Substitutions in a nanobody against an SRPBCC family protein

The target was an SRPBCC family protein from Actinomycetes.

Target sequence: MRVQLTGHVNVPQPATDSLQLFTPRGEERWVPGWKPRFPEPAPDDTAPGTVFETTGHGETTTWVVIDRTPDRVSYARVTPGSRAGTVTVQARDTTVEVTYDLTALSAAAEPALEEFAAGYGDFLKGWEAAIAEAGLA

Starting nanobody sequence: ELQLVESGGGLVQAGGSLTVSCAASGFTFSYFAMGWSRQAPGKERELVAYITPKGKAYYEDTVKGRFTISRDNAKNTLYLQMNSLKPEDTAMYYCARIISFLDGAVYWGQGTQVTVSG

Predicted complex (target, then binder):
């Protein structure tokens, strides 16, 4: 099973500056429970090749920064035995476009991906609200 | 300030029923998906049910058909009705606001203990 999900998040202007909210350290500002761990010191947490880990729902996800441009950041991510793929955040006029492209690595992982896909738009609206609550909008 | 306060836990016999609730404050409740996680001794916390802002509910297979999640956006309250309870349902139950669905639920409360005997 593979899902490709694209949606938009309204962000503070200019949208290219708001890309910093969708980086390992930037998400700490508005996603409680997000705690990136860097195995090696990473002064620039979006330098291509940077590796970090996060833990959620009893699972550890390893992330690698694939690409960073003034208007885009993208990551590879692997949660072993569960799912793997990419996340791309692209600045547009007044929004950032967030694309998840994930493949299930087991049949047991498919229900969570189906639920994520079904609720994707609602989750992104929640992200807008969380950014605003943190005083970032 | 953001707060989630769980209540309604207790001791119940196998086959019985119990409703736990979560009072939310300090945020716009109606904008967020909300969920219930549970943690049994020696086990990892697991999300057992969640509900979208519009009221669509989802369940883990182990509780499907026995548990019902619901929300009252006017009262900023989340509920979990638990029927046909089993000893395996014994756990601390936590209310969660869901931001990063795949990578972690936000948990803010102390939890409410549900103990199923027999």
């Amino acid at each position: 099973m593979r899902v490709q999900l694209t949606g938009h998040v309204n962000v503070p202007q200019p949208a290219t500056d708001s890309l910093q909210l969708f980086t390992p350290r930037g998400e700490e500002r508005w996603v409680p429970g997000w705690k990136p761990r860097f195995p090696e010191p990473a002064p620039d947490d979006t330098a291509p090749g940077t590796v970090f880990e996060t833990t959620g729902h009893g699972e550890t996800t390893t992330w690698v920064v694939i690409d960073r441009t003034p208007d885009r950041v993208s990551y590879a991510r692997v949660t072993p035995g569960s799912r793997a793929g990419t996340v791309t955040v692209q600045a547009r006029d007044t929004t950032v476009e967030v694309t998840y492209d994930l493949t299930a690595l087991s049949a047991a992982a498919e229900p969570a991906l189906e639920e994520f896909a079904a609720g994707y738009g609602d989750f992104l609206k929640g992200w807008e609200a969380a950014i605003a609550e943190a005083g970032l909008a | 300030e953001l707060q989630l306060v769980e209540s309604g836990g207790g001791l119940v016999q196998a086959g019985g029923s119990l409703t736990v609730s979560c009072a939310a404050s300090g945020f716009t409740f109606s904008y967020f998906a909300m969920g219930w996680s549970r943690q049994a001794p020696g086990k990892e916390r697991e999300l057992v049910a969640y509900i979208t802002p519009k009221g669509k509910a989802y369940y883990e297979d182990t509780v499907k058909g026995r548990f019902t999640i619901s929300r009252d956006n006017a009262k900023n309250t989340l509920y979990l009705q638990m029927n046909s309870l089993k000893p395996e349902d014994t756990a601390m139950y936590y209310c969660a606001r869901i931001i990063s669905f795949l990578d972690g639920a936000v948990y803010w409360g102390q939890g409410t203990q549900v103990t199923v005997s027999g």

All structures and binding effects described here were predicted by computation, and none was measured.

The first candidate carried L102F in the binder's CDR3 and ranked lower than the starting design. Leu102 had packed against target Arg83, Tyr100 and Phe116, with a backbone hydrogen bond to Arg83. The variant could not be placed reliably on the target, so its contacts were unknown. The larger ring may have fitted poorly with the loop as it then stood. The starting design remained the current lead.

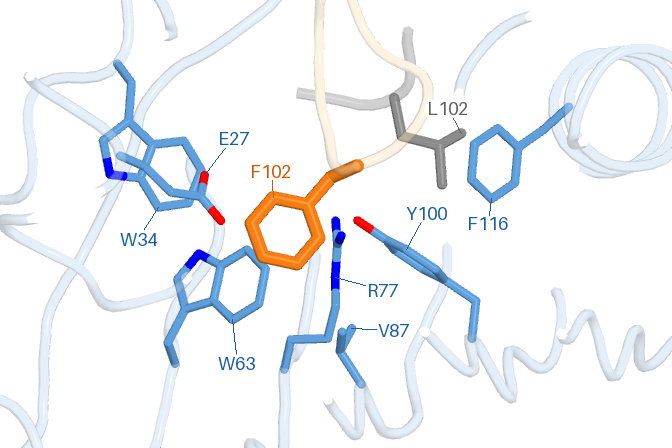
L102F is overlaid on the earlier pose near target Arg77, Tyr100 and Phe116, with the old side chain gray, the new one orange and target residues blue. Throughout, dashed lines are the polar contacts of just the one model drawn; a bond that most other predictions lack is treated as absent in the text.

Y50D in CDR2, with F101G and A105Y in CDR3, was predicted to impair binding. Binder Tyr50 had rested on target Glu115, and Phe101 on target Glu115, Phe116 and Phe123, while Ala105 had no steady partner. No dependable pose emerged. An acid beside Glu115 and the loss of a large nonpolar side chain were both plausible costs, but neither was tested alone.

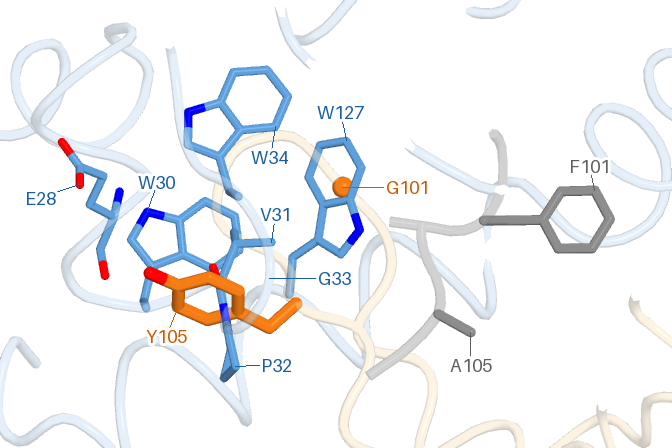
F101G and A105Y are overlaid on the earlier pose, with target Val31, Trp34 and Trp127.

I99F in CDR3 made the nanobody less likely to bind, by the model. Ile99 had lain against target Val31 and Pro32 and formed a backbone hydrogen bond to target Trp127. The variant's placement was uncertain, which suggested that keeping this position hydrophobic was not enough and that shape also mattered.

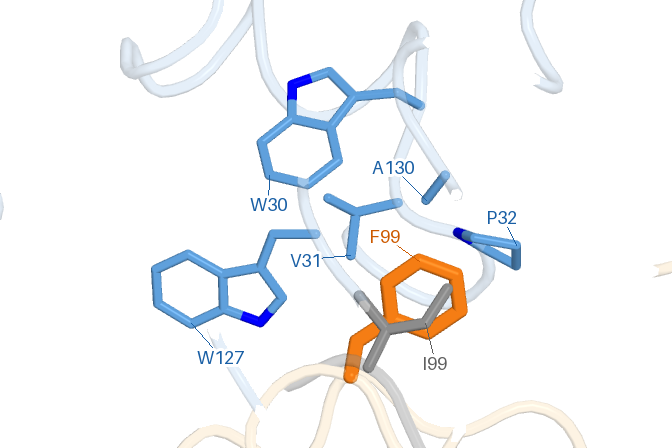
I99F is shown with target Trp30, Val31, Pro32 and Trp127.

A candidate combining P53S in CDR2 with I99L and S100Y in CDR3 ranked lower than the current lead. Binder Pro53 had contacted target Asp122, and Ser100 had only grazed target Val31 and His57. The substitutions removed a rigid proline, altered the branching at position 99 and added bulk beside it. Without a trustworthy pose, the cause stayed open.

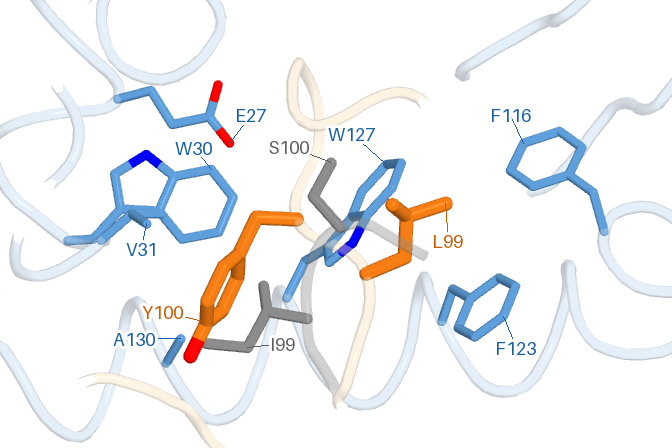
I99L and S100Y are shown with target Val31, Phe123 and Trp127.

With F32E in CDR1 and I98V and L102F in CDR3, the nanobody was predicted to bind more weakly. Binder Phe32 had covered Gly126 and Ala129 on a target helix, whereas Ile98 had no consistent contact. No clear binding mode was found. Glutamate would seem a poor match for that small, uncharged patch, although L102F had already lowered the ranking by itself.

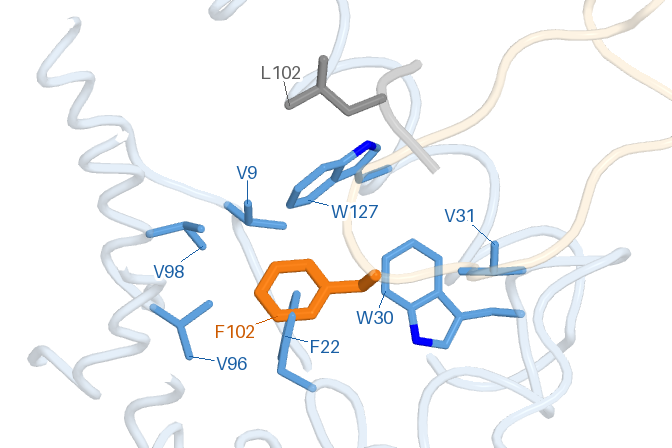
L102F is overlaid on the earlier pose, with target Trp30, Val31 and Trp127.

L102D was predicted to impair binding, and the complex could not be modelled with confidence. Aspartate might in principle have paired with target Arg83, but it offered little to replace leucine's nonpolar packing against target Tyr100 and Phe116. Burying a charge beside those rings was probably costly.

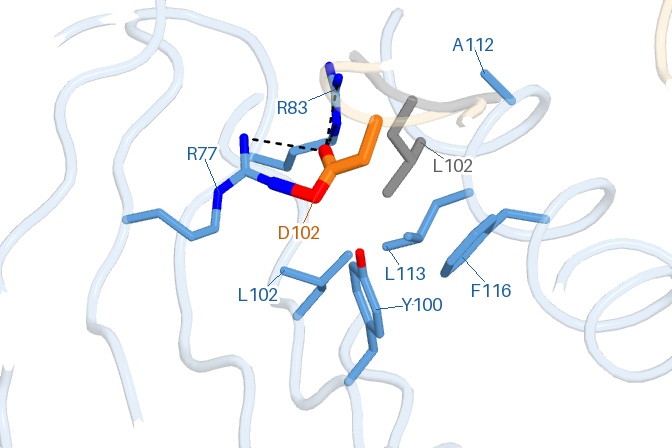
L102D is shown with target Arg83, Tyr100 and Phe116.

F32P ranked lower than the current lead. It removed the binder ring that had lain over target Gly126 and Ala129, and left no reliable pose. Proline also restricts the backbone and lacks an amide hydrogen, so it may have distorted CDR1.

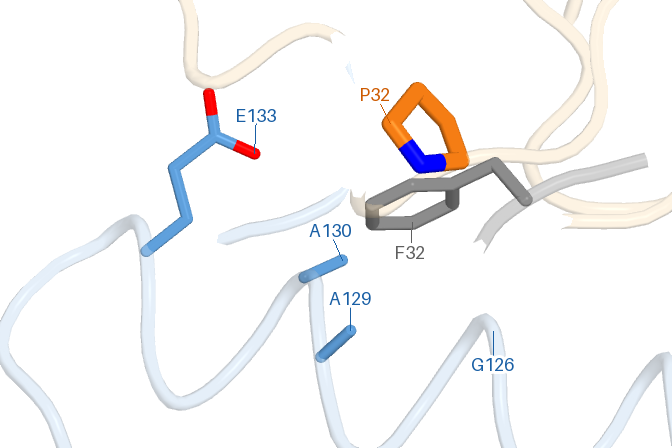
F32P is shown with target Gly126 and Ala129.

F27I in CDR1, together with F101Y and G104K in CDR3, was predicted to bind far more weakly. Binder Phe27 had only brushed target Glu133, while Phe101 and Gly104 had each made a backbone hydrogen bond to target His57. The new contacts could not be established. A hydroxyl near target Phe116 and Phe123, or a long charged chain in place of glycine, could have disrupted the loop's fit. None of the substitutions so far was carried forward.

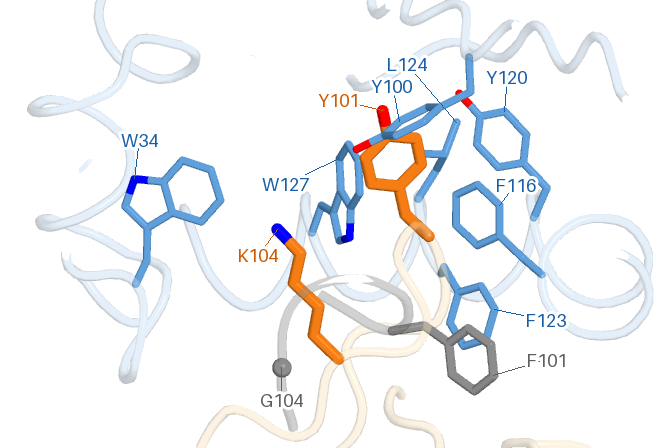
F101Y and G104K are overlaid on the earlier pose, with target Phe116, Phe123 and Trp127.

K54R in CDR2, together with I99F and F101P in CDR3, was predicted to bind far more tightly. Binder Phe99 kept isoleucine's contact with target Val31 and also packed against target Trp30, Trp127 and Ala130, a hydrophobic cluster suited to an aromatic ring. Pro101 retained the backbone hydrogen bond to target His57 and the packing on Phe116 and Phe123, but no longer reached Glu115. Arg54 lightly touched target Ala118 and Asp122, where lysine had made no steady contact.

Elsewhere, binder Leu2 gained target Pro32, and binder Tyr31 gained target Lys125 and Gly126. The salt bridge from binder Arg97 to target Glu133 was lost, as was the packing of binder Phe32 on target Ala129 and binder Asp103 on target Trp34. Since I99F alone had ranked lower, its effect appeared to depend on its partners. Perhaps the compact, rigid proline shaped the loop to accommodate the ring, but no single substitution could be credited. All three entered the current lead.

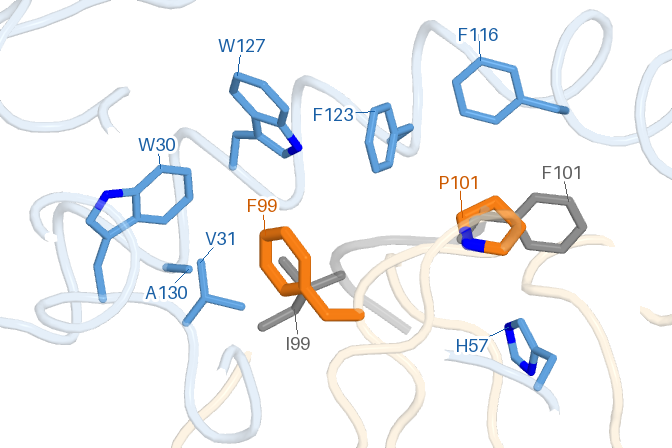
I99F and F101P are shown with target Trp30, His57, Phe116, Phe123 and Trp127.

A33Y in CDR1 was predicted to improve binding. Ala33 had no steady partner, and the longer tyrosine just reached target Glu115 and Phe116. Binder Leu102 gained packing on target Tyr100, while Pro101 lost its hydrogen bond to target His57. Tyrosine may have filled spare room at the interface, though such light contacts did not fully explain the gain. The substitution was kept.

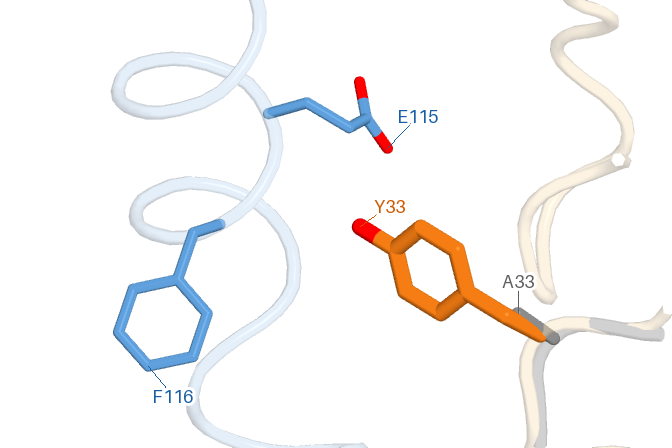
A33Y is shown with target Glu115 and Phe116.

F32T left predicted binding about the same. Binder Phe32 had rested on target Gly126, and threonine made no lasting contact. Binder Phe99 picked up target Pro32, and binder Leu102 and Asp103 formed backbone hydrogen bonds to target Arg77 and Thr54, respectively, while Leu102 left target Tyr100. The ring therefore seemed dispensable in this setting. The current lead was unchanged.

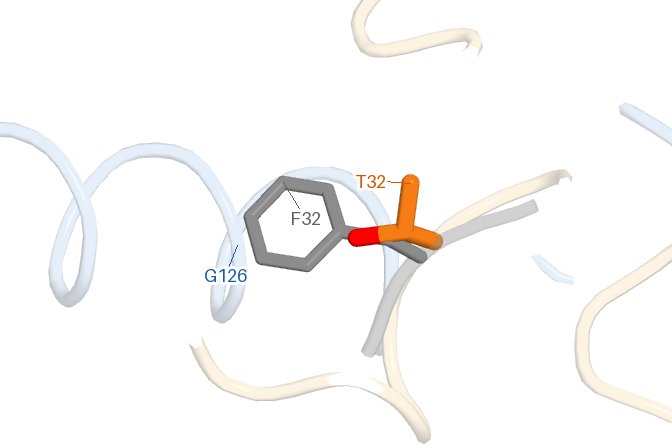
F32T is shown with target Gly126.

K56F in CDR2 ranked about level with the current lead. Lysine had only skimmed target Glu115, whereas phenylalanine packed against it, and binder Leu102 lost its contact with target Tyr100. A nonpolar ring probably had little to gain from a charged neighbour. The substitution was not adopted.

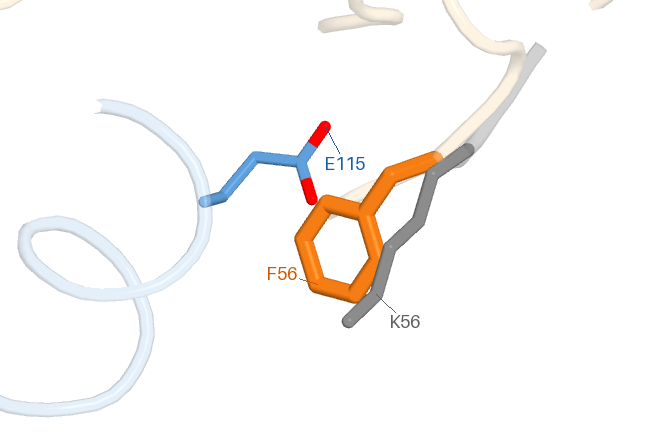
K56F is shown with target Glu115.

A105I in CDR3 made the nanobody less likely to bind, by the model. In the current lead, Ala105 sat against target Trp34, and isoleucine added target Gly33. Binder Phe27 gained packing on target Glu133, and salt bridges formed from binder Arg97 to Glu133 and from binder Asp103 to target Arg83. However, binder Pro101 came away from target Phe116 and Phe123. The added bulk may have shifted the loop off hydrophobic packing worth more than the new contacts. Alanine was retained.

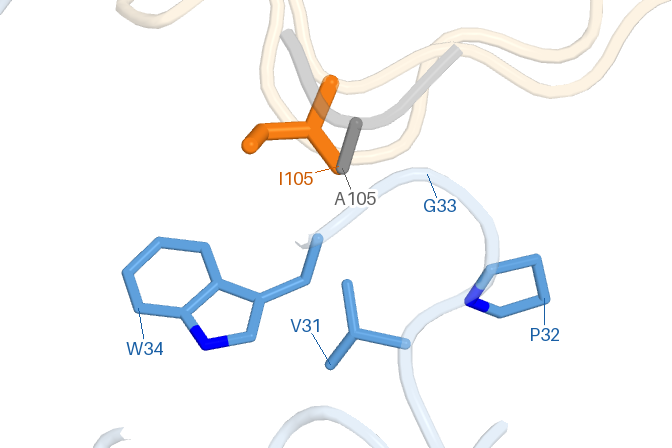
A105I is shown with target Gly33 and Trp34.

D103Q in CDR3 was predicted to impair binding. Asp103 had formed a salt bridge with target Arg77, whereas the neutral glutamine packed on target Trp63 and hydrogen-bonded to target Tyr100. Binder Tyr31 gained target Asp122, binder Thr52 and Lys56 engaged target Glu115, and binder Leu102 lost target Tyr100. The additions apparently did not make up for the missing charge pair, and aspartate stayed.

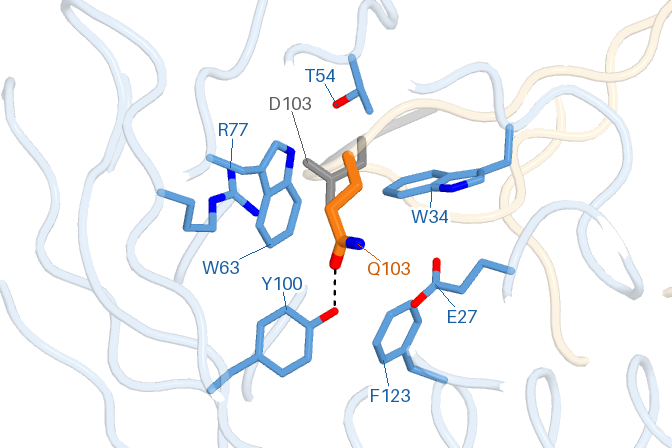
D103Q is shown with target Trp63, Arg77 and Tyr100.

L102F, now made on the current lead, was predicted to bind more tightly. Like leucine, phenylalanine packed against target Arg83 and Phe116. It gave up target Tyr100 but reached the target's Leu102, Ala112 and Leu113, a nonpolar surface suited to a broad ring. Its backbone hydrogen bonding moved from Arg83 to target Thr61 and Arg77. Binder Tyr31 also gained target Asp122, and binder Thr52 and Lys56 engaged target Glu115. The same substitution had ranked lower in the starting design, so the intervening changes had probably positioned the loop to use the ring. It was carried forward.

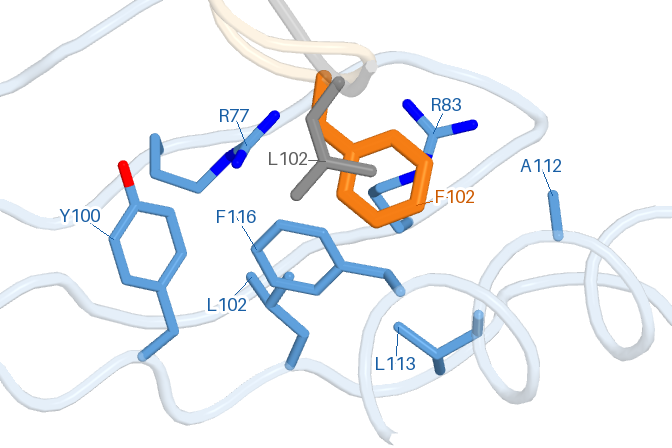
L102F is shown with target Arg83, Leu102, Ala112, Leu113 and Phe116.

This candidate was the best overall. It carried A33Y, K54R, I99F, F101P and L102F, had a confidently modelled interface, and ranked far higher than the starting design.

Final nanobody sequence: ELQLVESGGGLVQAGGSLTVSCAASGFTFSYFYMGWSRQAPGKERELVAYITPRGKAYYEDTVKGRFTISRDNAKNTLYLQMNSLKPEDTAMYYCARIFSPFDGAVYWGQGTQVTVSG

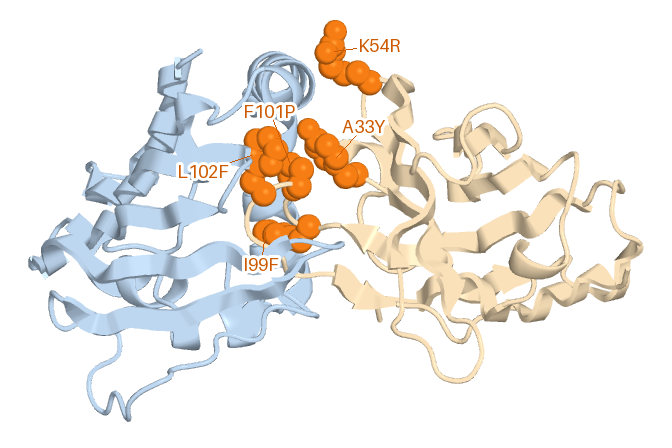
The whole final complex is shown with the target pale blue, the binder pale orange and the substituted side chains as orange spheres.

For this target, the predictions favored an interface carried mainly by CDR3. Binder Phe99 lay among target Trp30, Val31, Trp127 and Ala130, a compact Pro101 sat on target Phe116 and Phe123, and Phe102 covered the nonpolar patch around target Leu113. Binder position 103 did better with an acid facing target Arg77, and position 105 with a small side chain beside target Trp34. Around this core, binder Tyr31 lay along the target helix from Asp122 to Ala129, Tyr33 was preferred to alanine, and Thr52 and Arg54 met target Glu115 with a hydrogen bond and a salt bridge.

The predictions argued against aspartate at binder position 102, glutamine at 103, isoleucine at 105 and proline at 32, and were indifferent to threonine at 32 or phenylalanine at 56. They favored the aromatic rings at 99 and 102 only in designs that also carried Arg54 and Pro101, so neither ring should be expected to help on its own.